The target is a cupin domain-containing protein from Spirochaetales.

Target sequence: MSMNYFFDKDIEAFDLSDKSKRKTIAHGKNLTTCHLYFEAGGIGEPHKHPQTQVTIVLSGRFEFTLNGDTVLLSSGDSVYIPGNAEHSLVCLEKGELIDVFTPEREDLI

Starting antibody Fv, numbered sequentially along each chain: VH: EVKLVESGGGLVQPGGSLRLSCATSGFYIPAFLMAWVRQPPGKALEWLAFIKDKLKGDTTDYSASVKGRFTISRDNSQSILYLQMNTLRAEDSATYYCARMLSPDSSSSYWGQGTLVTVSA VL: QVLMTQTPLSLPVSLGDQASISCRSSQSLLDSYGESDLEWYLQKPGQSPKLLIYKGSWRASGVPDRFSGSGSGTDFTLKISRVEAEDLGVYYCFQTYKSPYTFGGGTKLEIK

All structures and binding outcomes here are computed predictions, not laboratory measurements.

Light-chain Y33F+S61P is computed to bind more tightly than the starting design and becomes the template. Light-chain Phe33 rests against target Glu106 as the tyrosine did, so the hydroxyl appears dispensable. Light-chain Pro61 packs against target Pro46 and Glu86, which serine only grazed, and light-chain Trp58 gains contact with target His49. The added packing may explain the improvement, though neither mutation is tested alone.

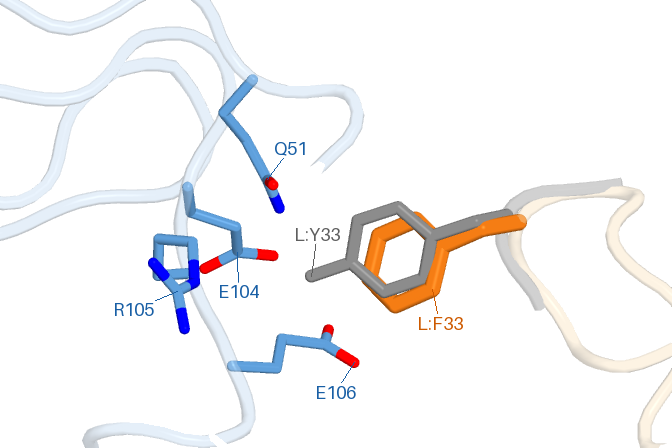
Light-chain Y33F, with the old side chain gray, the new one orange, and target Gln51, Glu104, Arg105 and Glu106 blue. Only one of the repeated predictions is pictured each time, with dashes for its possible hydrogen bonds; the text follows the consensus of the predictions, so the two can differ.

Under heavy-chain S107W + light-chain W58E, predicted binding is far worse. In the template, heavy-chain Ser107 lies against target His47 and hydrogen-bonds to the backbone of target Pro46 and Lys48, while light-chain Trp58 covers target Lys48, His49, Pro50 and Asn84. The variant cannot be placed reliably on the target. Plausibly, one mutation crowds a snug site while the other removes a broad aromatic surface.

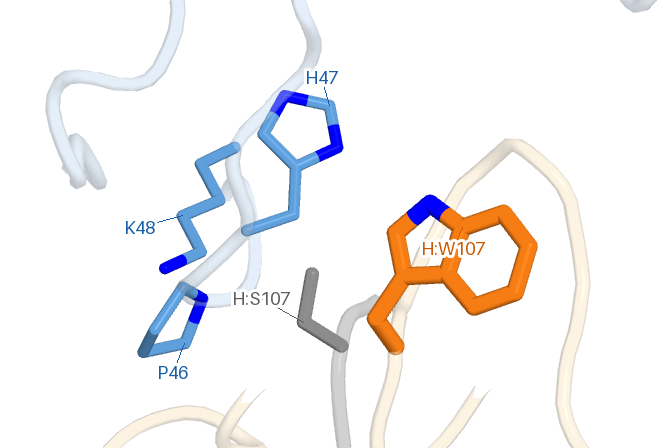
Heavy-chain S107W beside target Pro46, His47 and Lys48.

With heavy-chain K56D+S107E in place, modelled binding falls far below the template's. No dependable binding geometry emerges, leaving only the old contacts as a guide. Heavy-chain Lys56 brushes target Asp107, which could repel an aspartate. Glutamate at heavy-chain position 107 brings extra length and charge where serine fits closely against the target backbone.

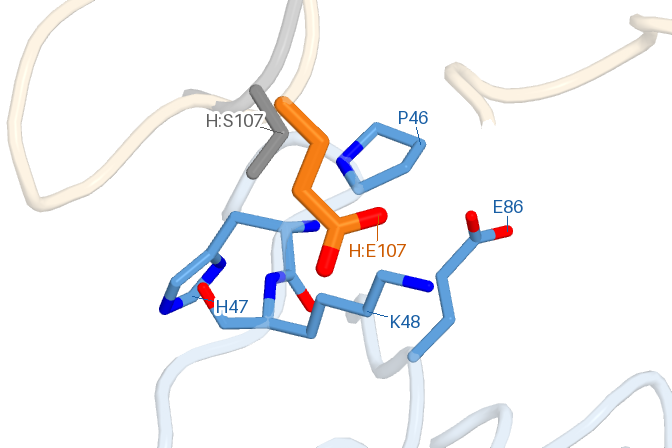
Heavy-chain S107E, overlaid on the template's pose, with target Pro46, His47, Lys48 and Glu86.

The heavy-chain D53E + light-chain F33L variant is predicted to bind worse and is dropped. Heavy-chain Asp53 touches target Phe14 and light-chain Phe33 touches target Glu106, but neither replacement holds a steady contact. Leucine is hydrophobic yet lacks the reach and flat face of phenylalanine, which may account for part of the loss.

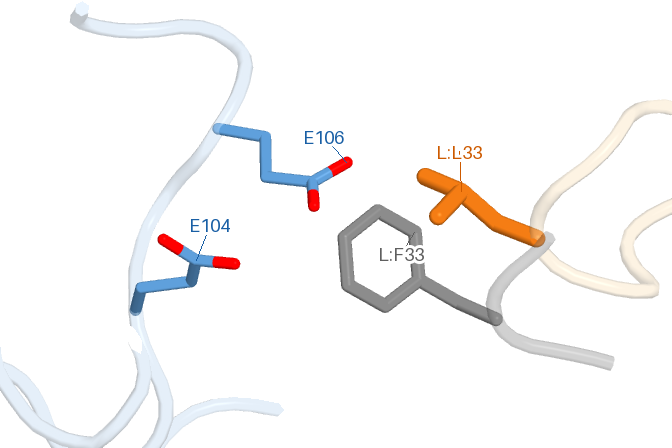
Light-chain F33L with target Glu104 and Glu106.

When heavy-chain F32N+L55V is evaluated, predicted binding suffers greatly. Heavy-chain Val55 still meets target Phe14, as leucine did, and heavy-chain Asn32 loses only a glancing contact with target Glu45. These small differences do not explain so large a decline. The phenylalanine might support its own loop, or the shorter valine might fit less well.

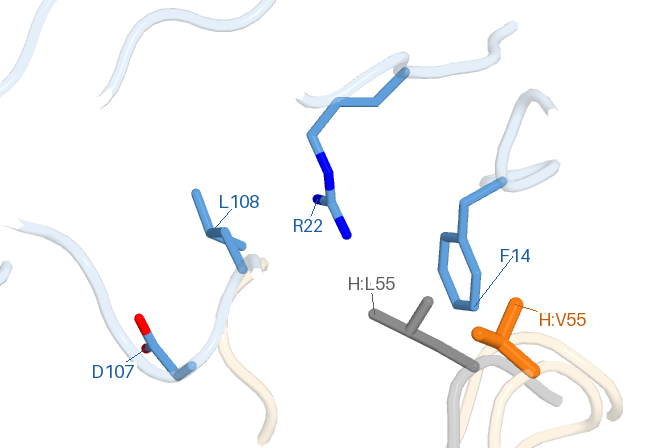
Heavy-chain L55V with target Phe14, Arg22, Asp107 and Leu108.

Swap in heavy-chain A31F+D105E and the antibody is expected to be a much weaker binder. In the template, heavy-chain Ala31 sits against target Phe14 and Leu16, and heavy-chain Asp105 forms a salt bridge with target Arg22. The variant's position on the target is uncertain. A phenyl ring may not fit where a methyl group did, and glutamate, although still negative, holds its charge farther from the backbone.

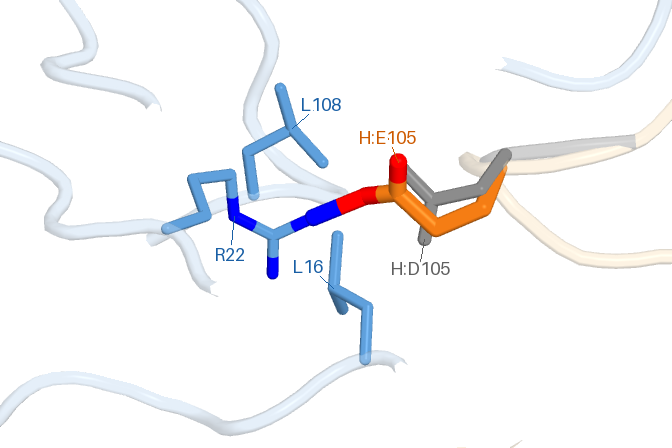
Heavy-chain D105E with target Leu16, Arg22 and Leu108.

Weaker binding is computed for heavy-chain S107N + light-chain P61S. Heavy-chain Asn107 keeps the contact with target His47 and the hydrogen bond to target Lys48, but loses the backbone-to-backbone bond with target Pro46. Light-chain Ser61 gives up the proline's packing and merely skims target Glu86. Light-chain Tyr54 and Trp58 also lose their packing on target Lys48 and His49, respectively. The whole patch seems to loosen, and either mutation could contribute.

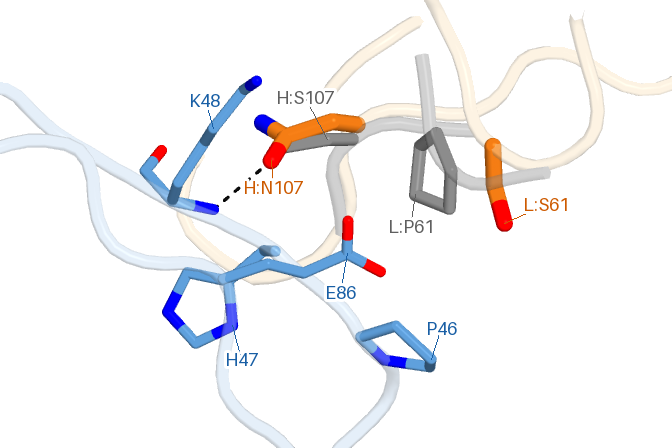
Heavy-chain S107N + light-chain P61S with target Pro46, His47, Lys48 and Glu86.

Under heavy-chain K54I+S106M, binding is predicted to be much poorer. Heavy-chain Lys54 has only marginal contact with target Phe14, whereas heavy-chain Ser106 both packs against target Glu45 and hydrogen-bonds to it. Methionine is larger and has no hydroxyl to offer that carboxylate. This is a reasonable suspect, but the variant yields no trustworthy complex in which to check it.

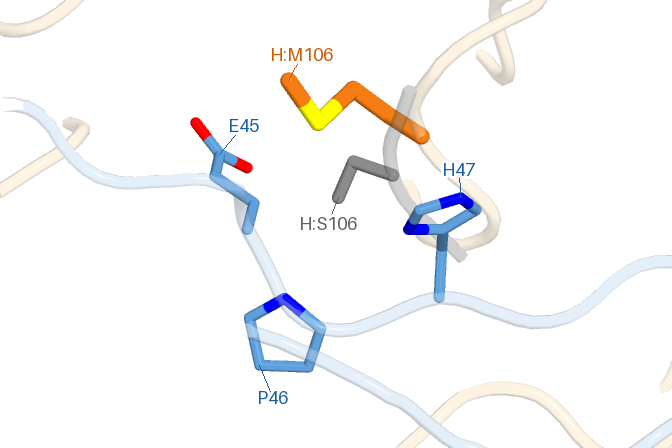
Heavy-chain S106M beside target Glu45, Pro46 and His47.

With light-chain E35L+P61S in place, the target is predicted to be engaged better, and this variant becomes the template. Light-chain Glu35 had no stable contact, but leucine settles against target Pro50, a nonpolar ring well suited to it. Heavy-chain Leu55 also gains target Leu108. In exchange, the packing of light-chain Pro61 disappears, and target Lys48 loses both its backbone hydrogen bond with heavy-chain Ser107 and its packing with light-chain Tyr54. Since P61S removes contacts and also appears in a weaker variant, E35L is the likelier source of the gain.

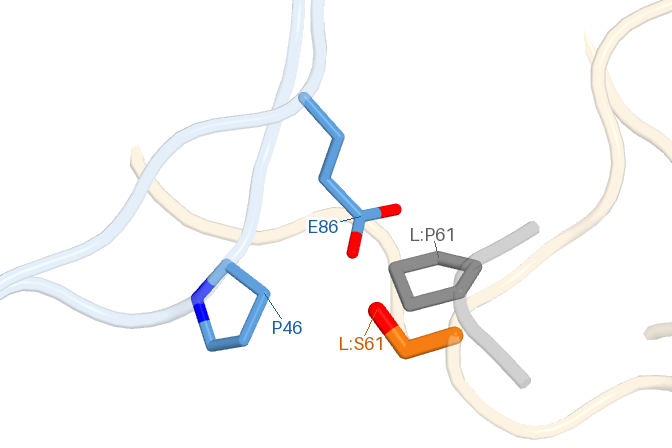
Light-chain P61S with target Pro46 and Glu86.

The heavy-chain P30I+F32Y variant binds worse in the prediction and is set aside. Heavy-chain Ile30 grazes target Phe14 just as proline did. Heavy-chain Tyr32 keeps a faint contact with target Glu45 and adds another with target Leu16, while heavy-chain Tyr28 picks up target Asp18. The contacts offer no clear cause, although removing proline may make the loop less rigid.

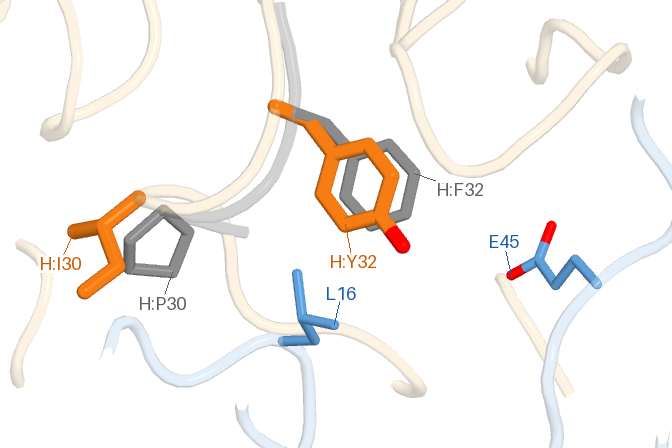
Heavy-chain P30I+F32Y with target Leu16 and Glu45.

On evaluation, heavy-chain P30I+D105W hurts modelled binding. Heavy-chain Ile30 again hardly reaches target Phe14, and heavy-chain Tyr28 again gains target Asp18. Heavy-chain Trp105 spreads across target Phe14, Leu16, Arg22 and Leu108, but the salt bridge to that arginine is gone, as is the contact between heavy-chain Asp53 and target Phe14. Wider packing may be a poor substitute for a charge pair, though P30I could share the blame.

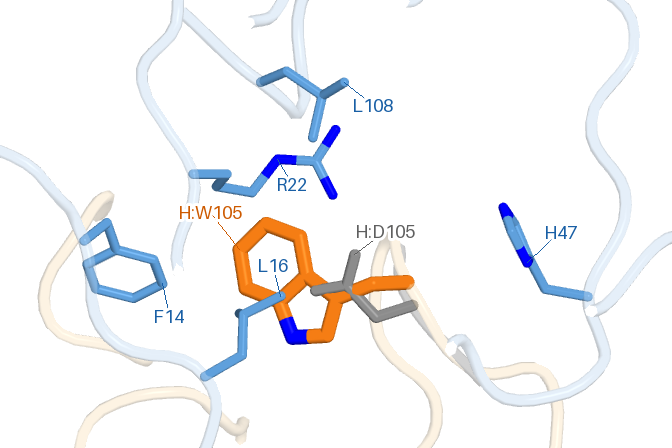
Heavy-chain D105W with target Phe14, Leu16, Arg22, His47 and Leu108.

Swap in heavy-chain D105V+S106N and the result is a far weaker predicted binder. Valine cannot reproduce the salt bridge from heavy-chain Asp105 to target Arg22. Asparagine can donate a hydrogen bond, but may be too long to meet target Glu45 as heavy-chain Ser106 does. With no well-defined placement for the variant, these explanations remain inferences.

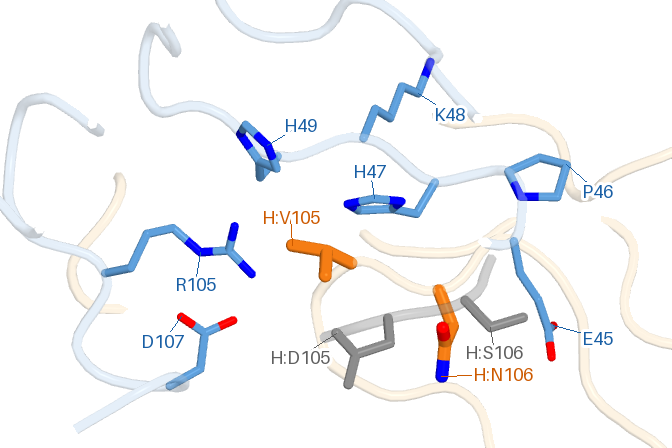
Heavy-chain D105V+S106N, overlaid on the template's pose, with target Glu45, Pro46, His47, Lys48, His49, Arg105 and Asp107.

For heavy-chain D105T + light-chain Y54W, the computed result is much weaker binding. Threonine is close to aspartate in size but has no charge to pair with target Arg22. Light-chain Tyr54, a framework residue, only just reaches target Lys48, and a bulkier ring there might disturb nearby loops. How the variant would sit on the target is unresolved.

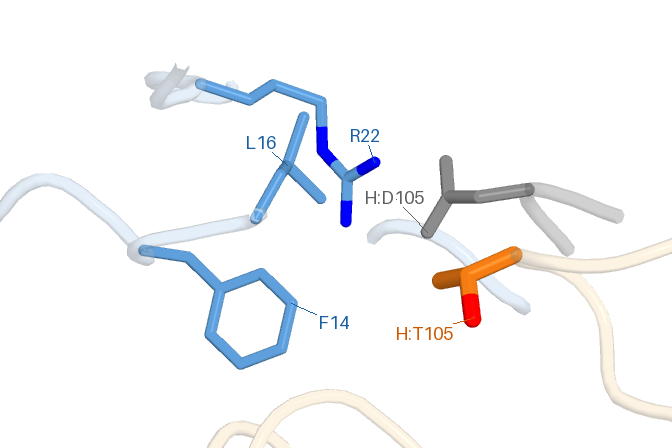
Heavy-chain D105T, overlaid on the template's pose, with target Phe14, Leu16 and Arg22.

The heavy-chain D53T+L102P variant is predicted to bind better and is kept as the template. Neither new residue touches the target steadily, and the contact of heavy-chain Asp53 with target Phe14 is lost, so the benefit appears indirect. Heavy-chain Asp105 gains a salt bridge with target Arg105, while also coming near the like charge of target Asp107. Heavy-chain Lys56 trades a hydrogen bond to the backbone of target Asp107 for packing against that residue. Heavy-chain Pro104 and Ser106 lose packing on target Leu108 and Glu45, respectively. Proline restricts the backbone and may hold CDR-H3 in a shape that favors the new salt bridge, but its effect cannot be separated from that of D53T.

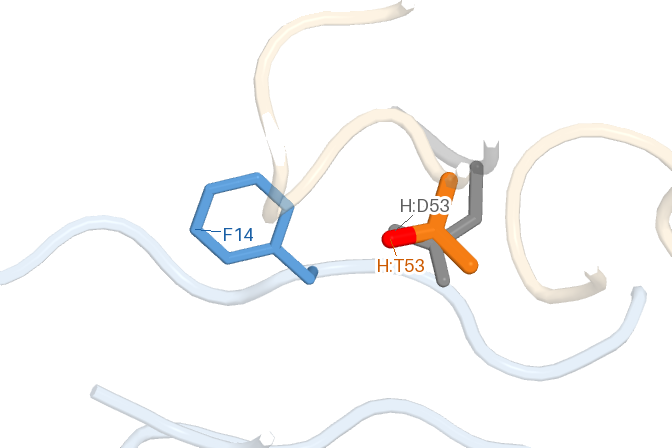
Heavy-chain D53T with target Phe14.

With heavy-chain A31I + light-chain W58Y in place, predicted binding is about the same, and the template is retained. Heavy-chain Ile31 reaches target Phe14 and Leu16, where alanine in this template meets only Leu16. Light-chain Tyr58 keeps target Lys48, His49 and Asn84 and adds a hydrogen bond to the asparagine, but loses target Pro50. The gains and the loss may cancel.

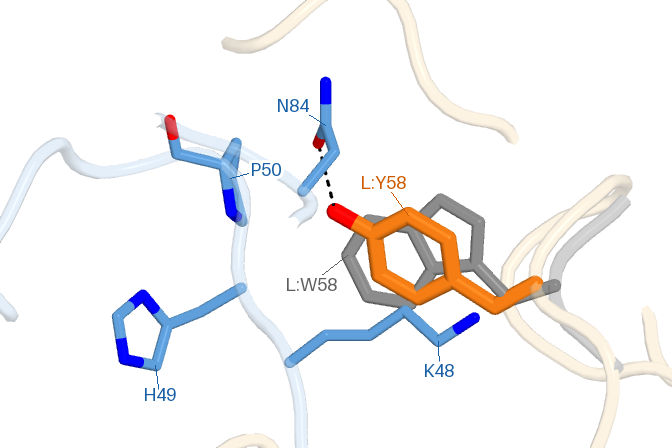
Light-chain W58Y with target Lys48, His49, Pro50 and Asn84.

Under heavy-chain Y28F + light-chain F33L, binding is expected to be worse. Heavy-chain Phe28 preserves the tyrosine's packing along target Asp15, Leu16 and Ser17. Light-chain Phe33 now lies against target Pro50, Gln51 and Pro103 in the template, and leucine retains only Pro50. Both variants containing F33L lose contacts there and fare worse, which suggests that the aromatic ring matters.

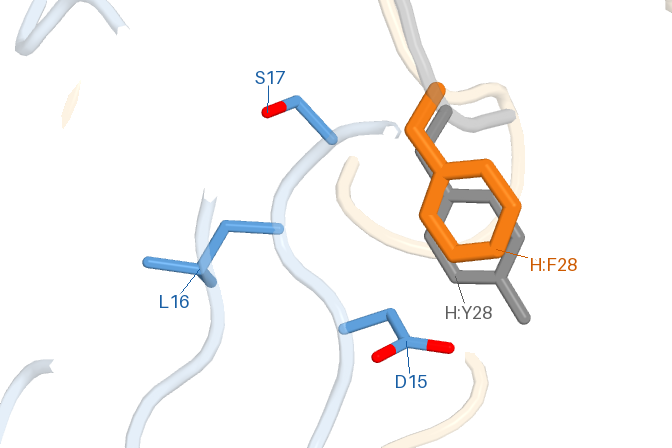
Heavy-chain Y28F beside target Asp15, Leu16 and Ser17.

The best design overall carries heavy-chain D53T+L102P and light-chain Y33F+E35L, with light-chain position 61 back at its original serine. It is predicted to bind far better than the starting antibody, and its interface is modelled with confidence.

Final sequence: VH: EVKLVESGGGLVQPGGSLRLSCATSGFYIPAFLMAWVRQPPGKALEWLAFIKTKLKGDTTDYSASVKGRFTISRDNSQSILYLQMNTLRAEDSATYYCARMPSPDSSSSYWGQGTLVTVSA VL: QVLMTQTPLSLPVSLGDQASISCRSSQSLLDSFGLSDLEWYLQKPGQSPKLLIYKGSWRASGVPDRFSGSGSGTDFTLKISRVEAEDLGVYYCFQTYKSPYTFGGGTKLEIK

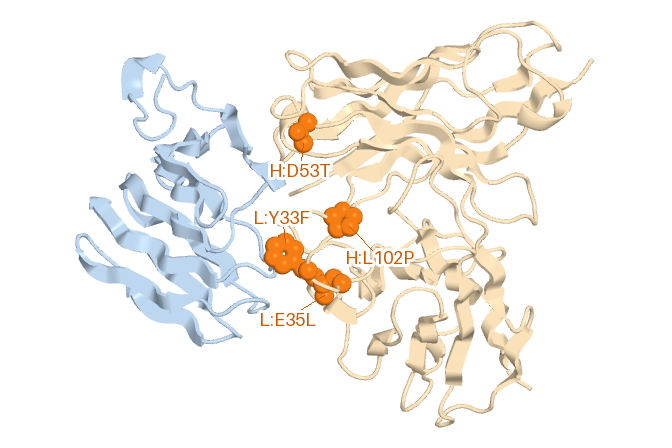
The final complex, with the target pale blue, the antibody pale orange, and side chains that differ from the start as orange spheres.

For this target, the predictions favor a closely fitted, polar CDR-H3. Heavy-chain Asp105 pairs with target Arg22 and Arg105, heavy-chain Arg100 and Ser106 hold target Glu45, and heavy-chain Ser107 bonds backbone to backbone with target Pro46. A short acid followed by two serines appears best at heavy-chain positions 105 to 107: every variant altering them loses predicted binding, although each carries two mutations. Heavy-chain Pro102, introduced together with Thr53, may support this arrangement.

Around that loop, the predictions favor aromatic and aliphatic packing. Light-chain Phe33, Leu35 and Trp58 gather around target Pro50, and tyrosine appears tolerable in place of the tryptophan. Heavy-chain Tyr28, Ala31, Lys54 and Leu55 cover the target strand from Phe14 to Ser17, while heavy-chain Leu55, Lys56 and Pro104 meet the target helix from Glu106 to Leu108.

The changes to avoid, by these predictions, are replacing heavy-chain Asp105, enlarging the two serines after it, and removing the rings at light-chain positions 33 and 58. Changes to heavy-chain Pro30 and Phe32 also warrant caution despite their scant contact with the target. Added contacts alone do not ensure better predicted binding, particularly when a salt bridge is given up to make them.